# Side-chain changes in a minibinder against a Nostoc helicase

The target was a DEAD/DEAH box helicase from an unclassified Nostoc, possibly a single domain of it.

Target sequence: MLILRDYQQDLVSKTFTAWSFGIRKVLLQLSTGGGKTIIFAAIASEFVAQGEGVLVVAHREELILQASEKVTAVTRVQPGIIKAGYKPTDSLIQVASIQTLFHRQTYPIAKLVIIDEAHHCSANSYRKLLDAYPDALILGLTATPRREDGYGLRDIFDHLICSIKTKELISSLKN

Starting minibinder: MELRRRYKLFEIIARFVEFRGRRYVAIEVRPRNAKRGKPVAIIYAVKFKNYEEGKRLFEKYLRRVEKEVREVERE

All structures and binding changes described here were computed, not observed in experiments.

## 1. F19L+I43L

Binder Phe19 lay against target Phe16, Trp19, Ser20 and Leu137, while binder Ile43 met target Thr166, Leu169 and Ile170. The model suggested that F19L+I43L left affinity far lower than before, so the starting design remained the parent sequence.

Leu43 kept the same partners, but Leu19 lost target Trp19 and Leu137. Leucine probably could not fill the space of an aromatic ring, although either change could have contributed.

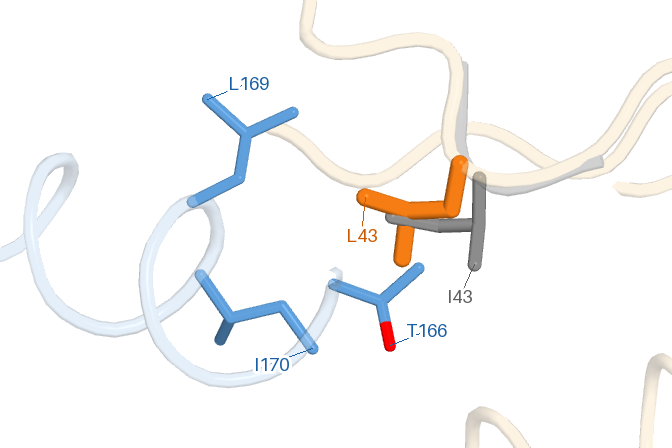
I43L beside target Thr166, Leu169 and Ile170, with the old side chain gray, the new one orange and target residues blue. The close-ups each come from a single predicted structure, whose polar contacts are dashed; the discussion ignores those that don't recur across predictions.

## 2. E28Q+E71Q

Binder Glu28 rested on target Phe21, and binder Glu71 only grazed target Lys167. Upon E28Q+E71Q, the complex was predicted to form about as readily, and the parent sequence was kept.

Both glutamines preserved these contacts, suggesting that neither negative charge mattered much.

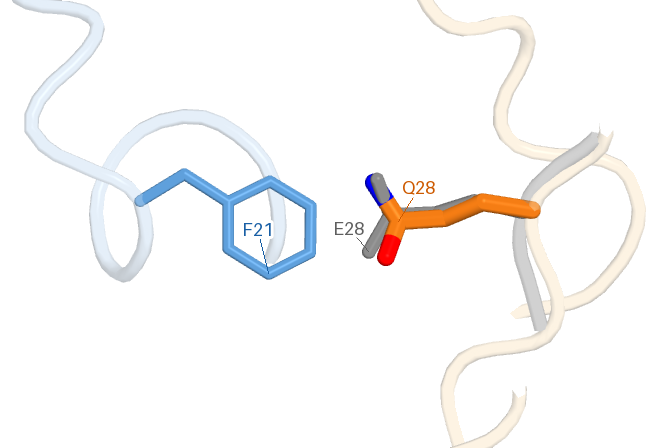
E28Q beside target Phe21.

## 3. Y24F+V40I+E68Y

Binder Tyr24 touched target Ser13 and Phe16, Val40 brushed target His159, and Glu68 met target Thr166. Y24F+V40I+E68Y yielded a predicted binder roughly equivalent to the parent sequence, which stayed in place.

Phe24 shifted to target Thr17, Ile40 reached target Leu173, and Tyr68 added target Lys167. New contacts evidently did not guarantee a gain.

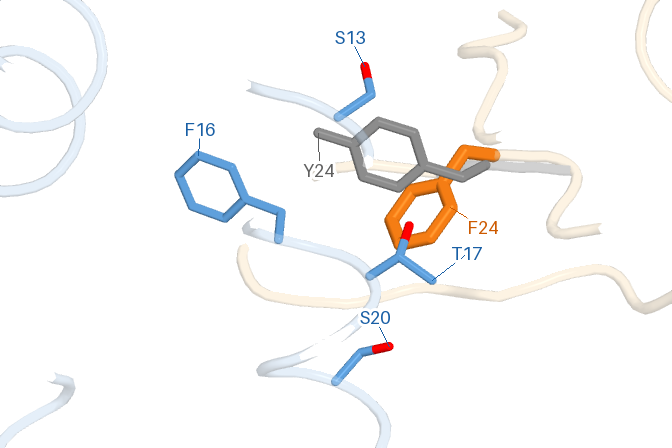
Y24F with target Ser13, Phe16, Thr17 and Ser20.

## 4. A41V+I43H

Binder Ala41 sat against target Leu169 and Leu173, near binder Ile43 and its partners, target Thr166, Leu169 and Ile170. The model put affinity far lower after A41V+I43H, and the pair was discarded.

No reliable bound arrangement emerged. Valine may have crowded a tight site, or polar histidine may have suited the hydrophobic patch poorly.

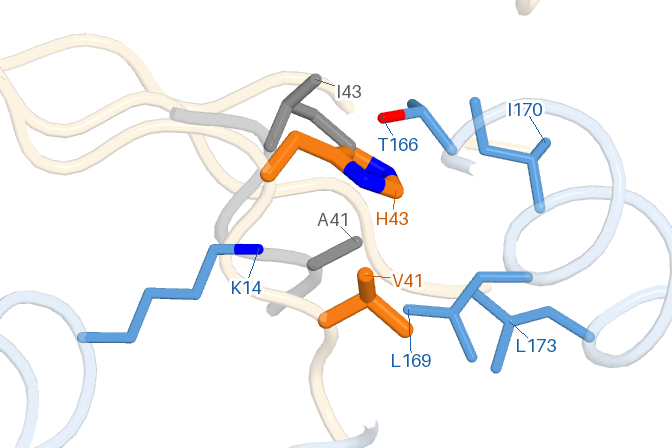
I43H and A41V with target Lys14, Thr166, Leu169, Ile170 and Leu173.

## 5. F19L+P31K

Binder Phe19 covered the target patch around Phe16 and Trp19, and binder Pro31 touched target Leu173. With F19L+P31K, the modelled complex formed far less readily, so neither change was kept.

Leu19 again lost target Trp19 and Leu137, while Lys31 only skimmed target Leu173 and Lys174. Both sites probably gave up useful hydrophobic contact.

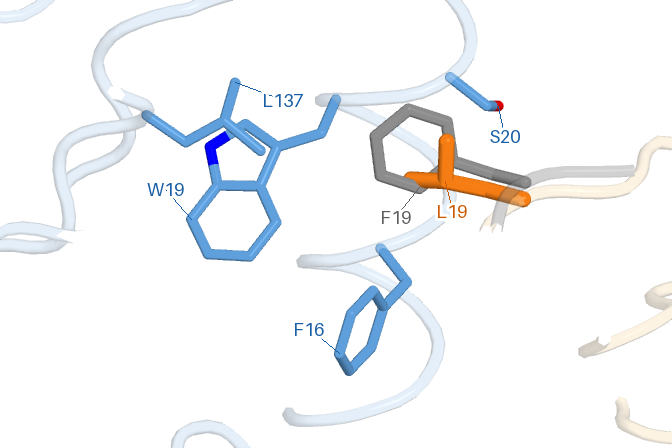
F19L with target Phe16, Trp19, Ser20 and Leu137.

## 6. R20P+E28D

Binder Arg20, in a loop, leaned on target Phe47 and formed a salt bridge with target Glu52, while binder Glu28 touched target Phe21. R20P+E28D yielded a far looser predicted binder and was dropped.

The model could not place this variant with confidence. Proline may have distorted the loop, and aspartate, which favors strands poorly, may have unsettled the sheet.

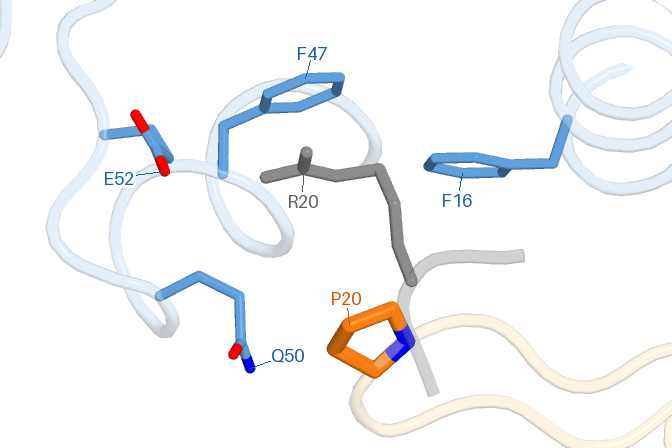
R20P with target Phe16, Phe47, Gln50 and Glu52.

## 7. R22W+A26G

Binder Arg22 lay against target Phe16 and made a salt bridge with target Glu46. Binder Ala26 lightly touched target Thr17 and Phe21. The model suggested far lower affinity for R22W+A26G, leaving the parent sequence unchanged.

The binding geometry was uncertain. Tryptophan's bulk or glycine's flexibility within a strand could have been responsible.

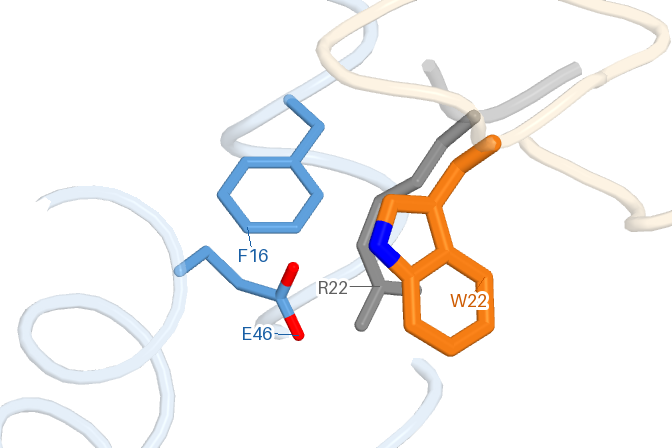
R22W with target Phe16 and Glu46.

## 8. V17Y+F19R

Binder Val17 contacted target Phe21, and binder Phe19 occupied the neighboring patch around target Trp19. Upon V17Y+F19R, the complex was expected to form far less readily, and the variant was set aside.

No dependable complex was obtained. Arginine plausibly brought charge into a hydrophobic site, while tyrosine may have been too large.

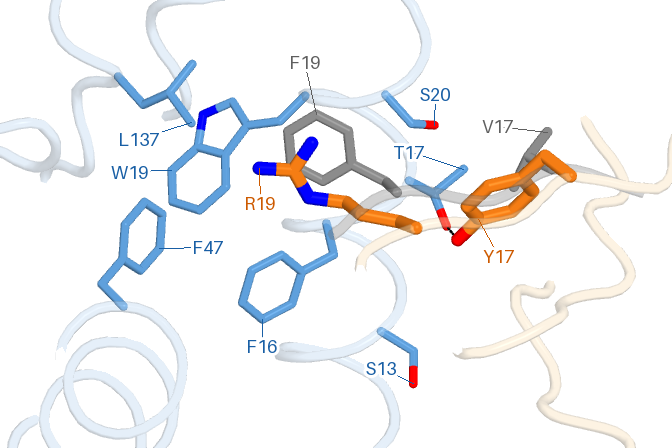
F19R and V17Y with target Ser13, Phe16, Thr17, Trp19, Ser20, Phe47 and Leu137.

## 9. E18I+F19L

Binder Glu18 made only glancing contact with target Ser20, next to binder Phe19 on its largely hydrophobic patch. E18I+F19L gave a far looser binder in the model and was not retained.

Ile18 found no stable partner, and Leu19 reached only target Phe16 and Ser20. F19L had now fared badly alongside three different changes, implicating the loss of the ring, though it was never tested alone.

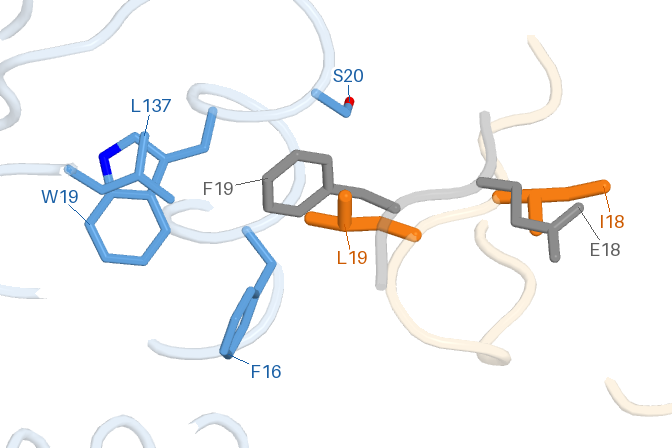
F19L and E18I with target Phe16, Trp19, Ser20 and Leu137.

## 10. E28M+A41S

Binder Glu28 met target Phe21, and binder Ala41 met target Leu169 and Leu173. The model suggested that E28M+A41S left affinity about where it was, so the parent sequence stood.

Both new residues kept those partners. Serine was probably small enough for position 41, and position 28 again appeared not to need a charge.

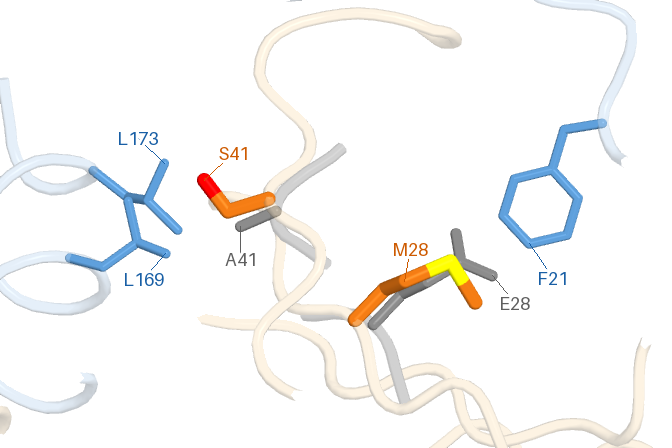
A41S and E28M with target Phe21, Leu169 and Leu173.

## 11. R22Q+Y24M

Binder Arg22 touched target Phe16 and paired with target Glu46, while binder Tyr24 lay against target Ser13 and Phe16. Upon R22Q+Y24M, the predicted complex formed more readily, and this variant became the parent sequence.

Gln22 stayed on target Phe16 and replaced the salt bridge with a hydrogen bond to target Glu46. Met24 kept tyrosine's partners. Binder Phe19 also reached target Phe47, and binder Glu68 hydrogen-bonded to target Thr166. The slimmer pair may have let the sheet settle more closely, but their contributions could not be separated.

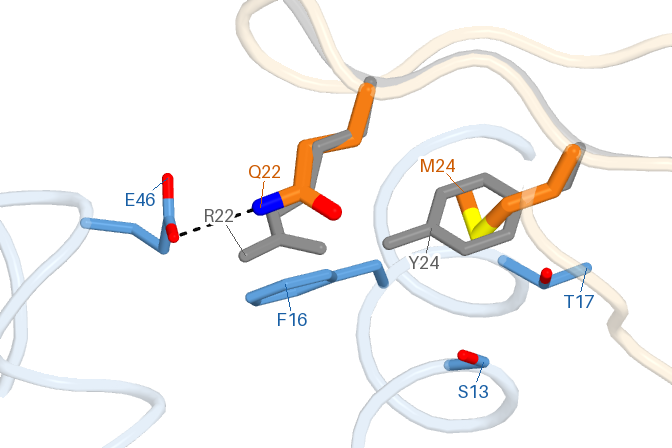
Y24M and R22Q with target Ser13, Phe16, Thr17 and Glu46.

## 12. M24T+P31K

Binder Met24 touched target Ser13 and Phe16, while binder Pro31 now only brushed target Leu173. M24T+P31K yielded a looser predicted binder, so the parent sequence was retained.

Thr24 merely grazed target Thr17, and Lys31 made little contact. Binder Phe19 lost target Phe47 and Leu137, and binder Gln22 lost its hydrogen bond. Threonine was perhaps too short, although Lys31 may have shared the blame.

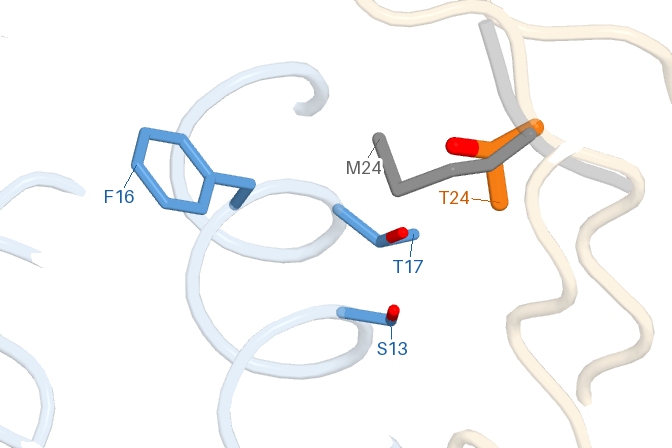
M24T with target Ser13, Phe16 and Thr17.

## 13. A26H+E28K

Binder Ala26 sat lightly against target Thr17 and Phe21, and binder Glu28 also met Phe21. The model suggested that A26H+E28K left affinity far lower, and the pair was discarded.

With no trustworthy placement, the cause remained open. Histidine may have lacked room, or the charge reversal may have been unfavorable.

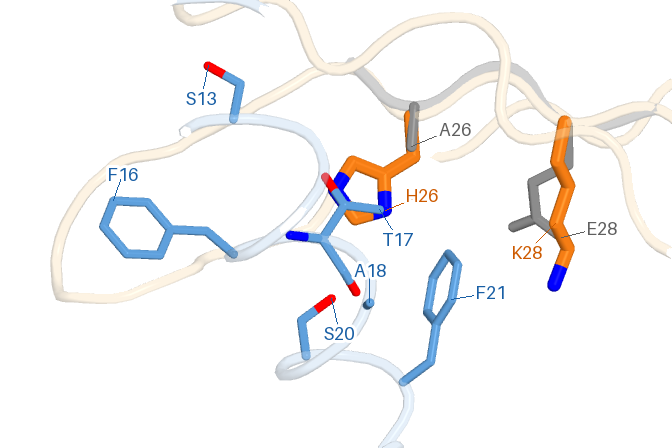
A26H and E28K, laid onto the parent's pose, with target Ser13, Phe16, Thr17, Ala18, Ser20 and Phe21.

## 14. L9E+R20L

Binder Leu9 scarcely reached target Lys174. Binder Arg20 touched target Phe47, hydrogen-bonded to target Gln50 and formed a salt bridge with target Glu52. Upon L9E+R20L, the modelled complex formed more readily, and both changes entered the parent sequence.

Glu9 made a salt bridge with target Lys174, while Leu20 nestled against target Glu46, Phe47 and Gln50. The new charge pair, the nonpolar contact or both apparently outweighed arginine's lost polar bonds, which can contribute little when exposed to water.

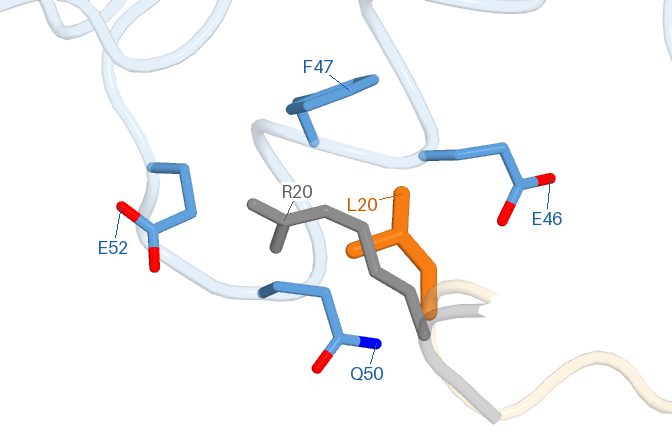
R20L with target Glu46, Phe47, Gln50 and Glu52.

## 15. F10Y+A41R+A45V

Binder Phe10 contacted target Ile170, Leu173 and Lys174, Ala41 met target Leu169 and Leu173, and Ala45 faced target Ser13 and Lys14. F10Y+A41R+A45V yielded a far looser predicted binder and was dropped.

Tyr10 kept only target Leu173. Arg41 and Val45 retained their partners, and Arg41 added a hydrogen bond to target Ser172. However, binder Val29 lost target Ile170 and binder Ile42 lost target Ala18, suggesting that the extra bulk pried the surfaces apart.

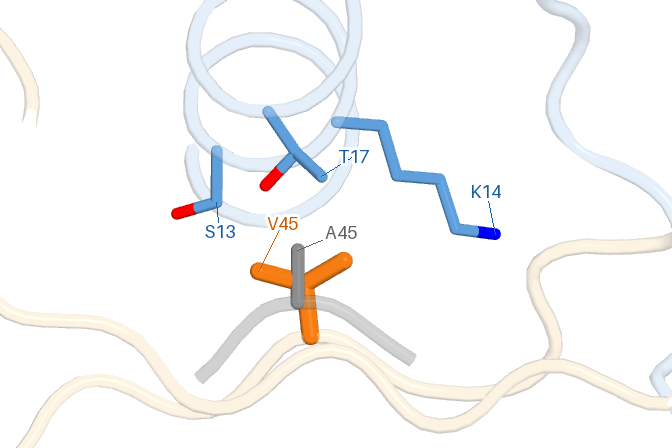
A45V with target Ser13, Lys14 and Thr17.

## 16. E28D+E68P

Binder Glu28 touched target Phe21, and binder Glu68, in a helix, hydrogen-bonded to target Thr166. The model indicated far lower affinity after E28D+E68P, so the parent sequence stayed.

No convincing bound structure appeared. Position 68 had accepted tyrosine, so proline's disruption of the helix was a likelier cause than losing glutamate. Asp28 also remained suspect.

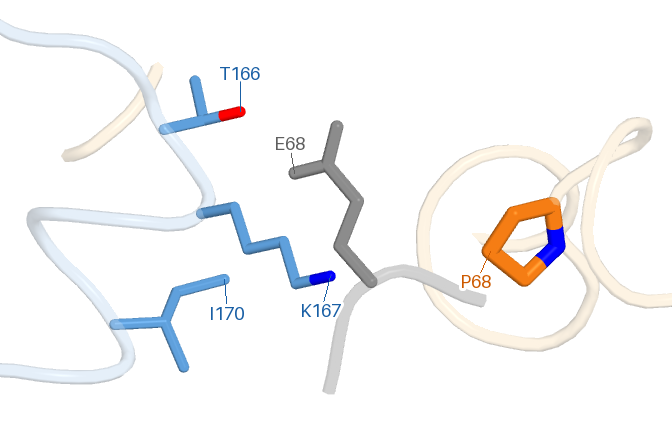
E68P, laid onto the parent's pose, with target Thr166, Lys167 and Ile170.

## 17. E28A+P31L+P39K

Binder Glu28 rested on target Phe21, binder Pro31 touched target Leu173, and binder Pro39 had no lasting target contact. Upon E28A+P31L+P39K, the complex was predicted to form more readily, and all three changes were kept.

Ala28 and Leu31 held the same partners. Lys39 lay against target Leu173 and hydrogen-bonded to the backbone of target Asn175. Better coverage of this end of the target may have outweighed small losses elsewhere, including binder Ile42's contact with target Phe21, but no change was tested alone.

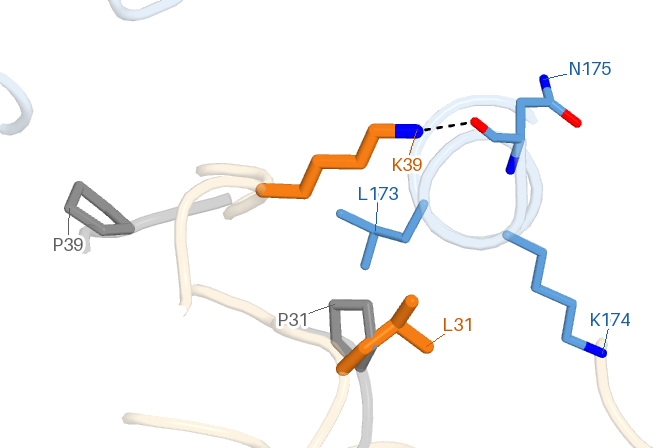
P39K and P31L with target Leu173, Lys174 and Asn175, the old binder laid onto the new pose.

## The resulting design

The best design carried L9E+R20L+R22Q+Y24M+E28A+P31L+P39K. It was predicted to bind far better than the starting design, with a confidently modelled interface.

Final sequence: MELRRRYKEFEIIARFVEFLGQRMVAIAVRLRNAKRGKKVAIIYAVKFKNYEEGKRLFEKYLRRVEKEVREVERE

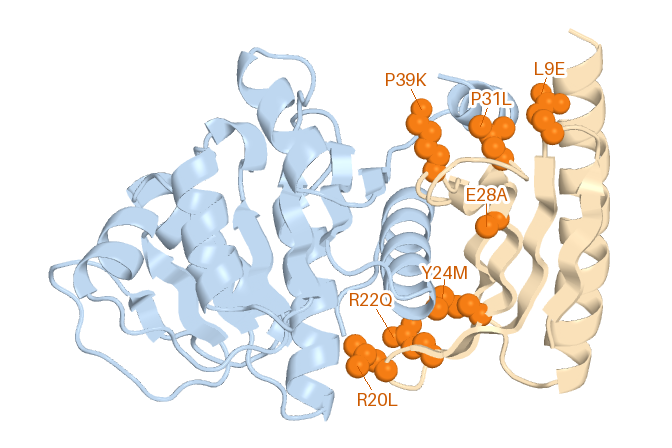
The final complex, with the target pale blue, the binder pale orange and changed side chains as orange spheres.

## What this target wants from a binder

The predictions favored covering two largely hydrophobic regions of the target. Around target Phe16, Trp19, Phe47 and Leu137, they favored binder Phe19, supported by leucine at 20, a neutral hydrogen-bonding glutamine at 22 and flexible methionine at 24. Nearby, target Phe21 was met by binder Arg15, Val17, Ala26 and position 28, which accepted alanine, glutamine or methionine.

Around target Leu169, Ile170 and Leu173, the favored binder residues were nonpolar: Phe10, Val29, Leu31, Ile43, Val69 and Val72, with a small side chain at 41. At the rim, the favored design paired binder Glu9 and Glu73 with target Lys174 and binder Glu71 with target Lys167, while binder Lys39 reached the target backbone.

The predictions argued against replacing binder Phe19, enlarging positions 26 or 41 much, and introducing proline at 20 or 68, threonine at 24, aspartate at 28, lysine at 28 or 31, or histidine at 43. Because changes always came in combination, these preferences remained inferences, with the case for Phe19 the best supported.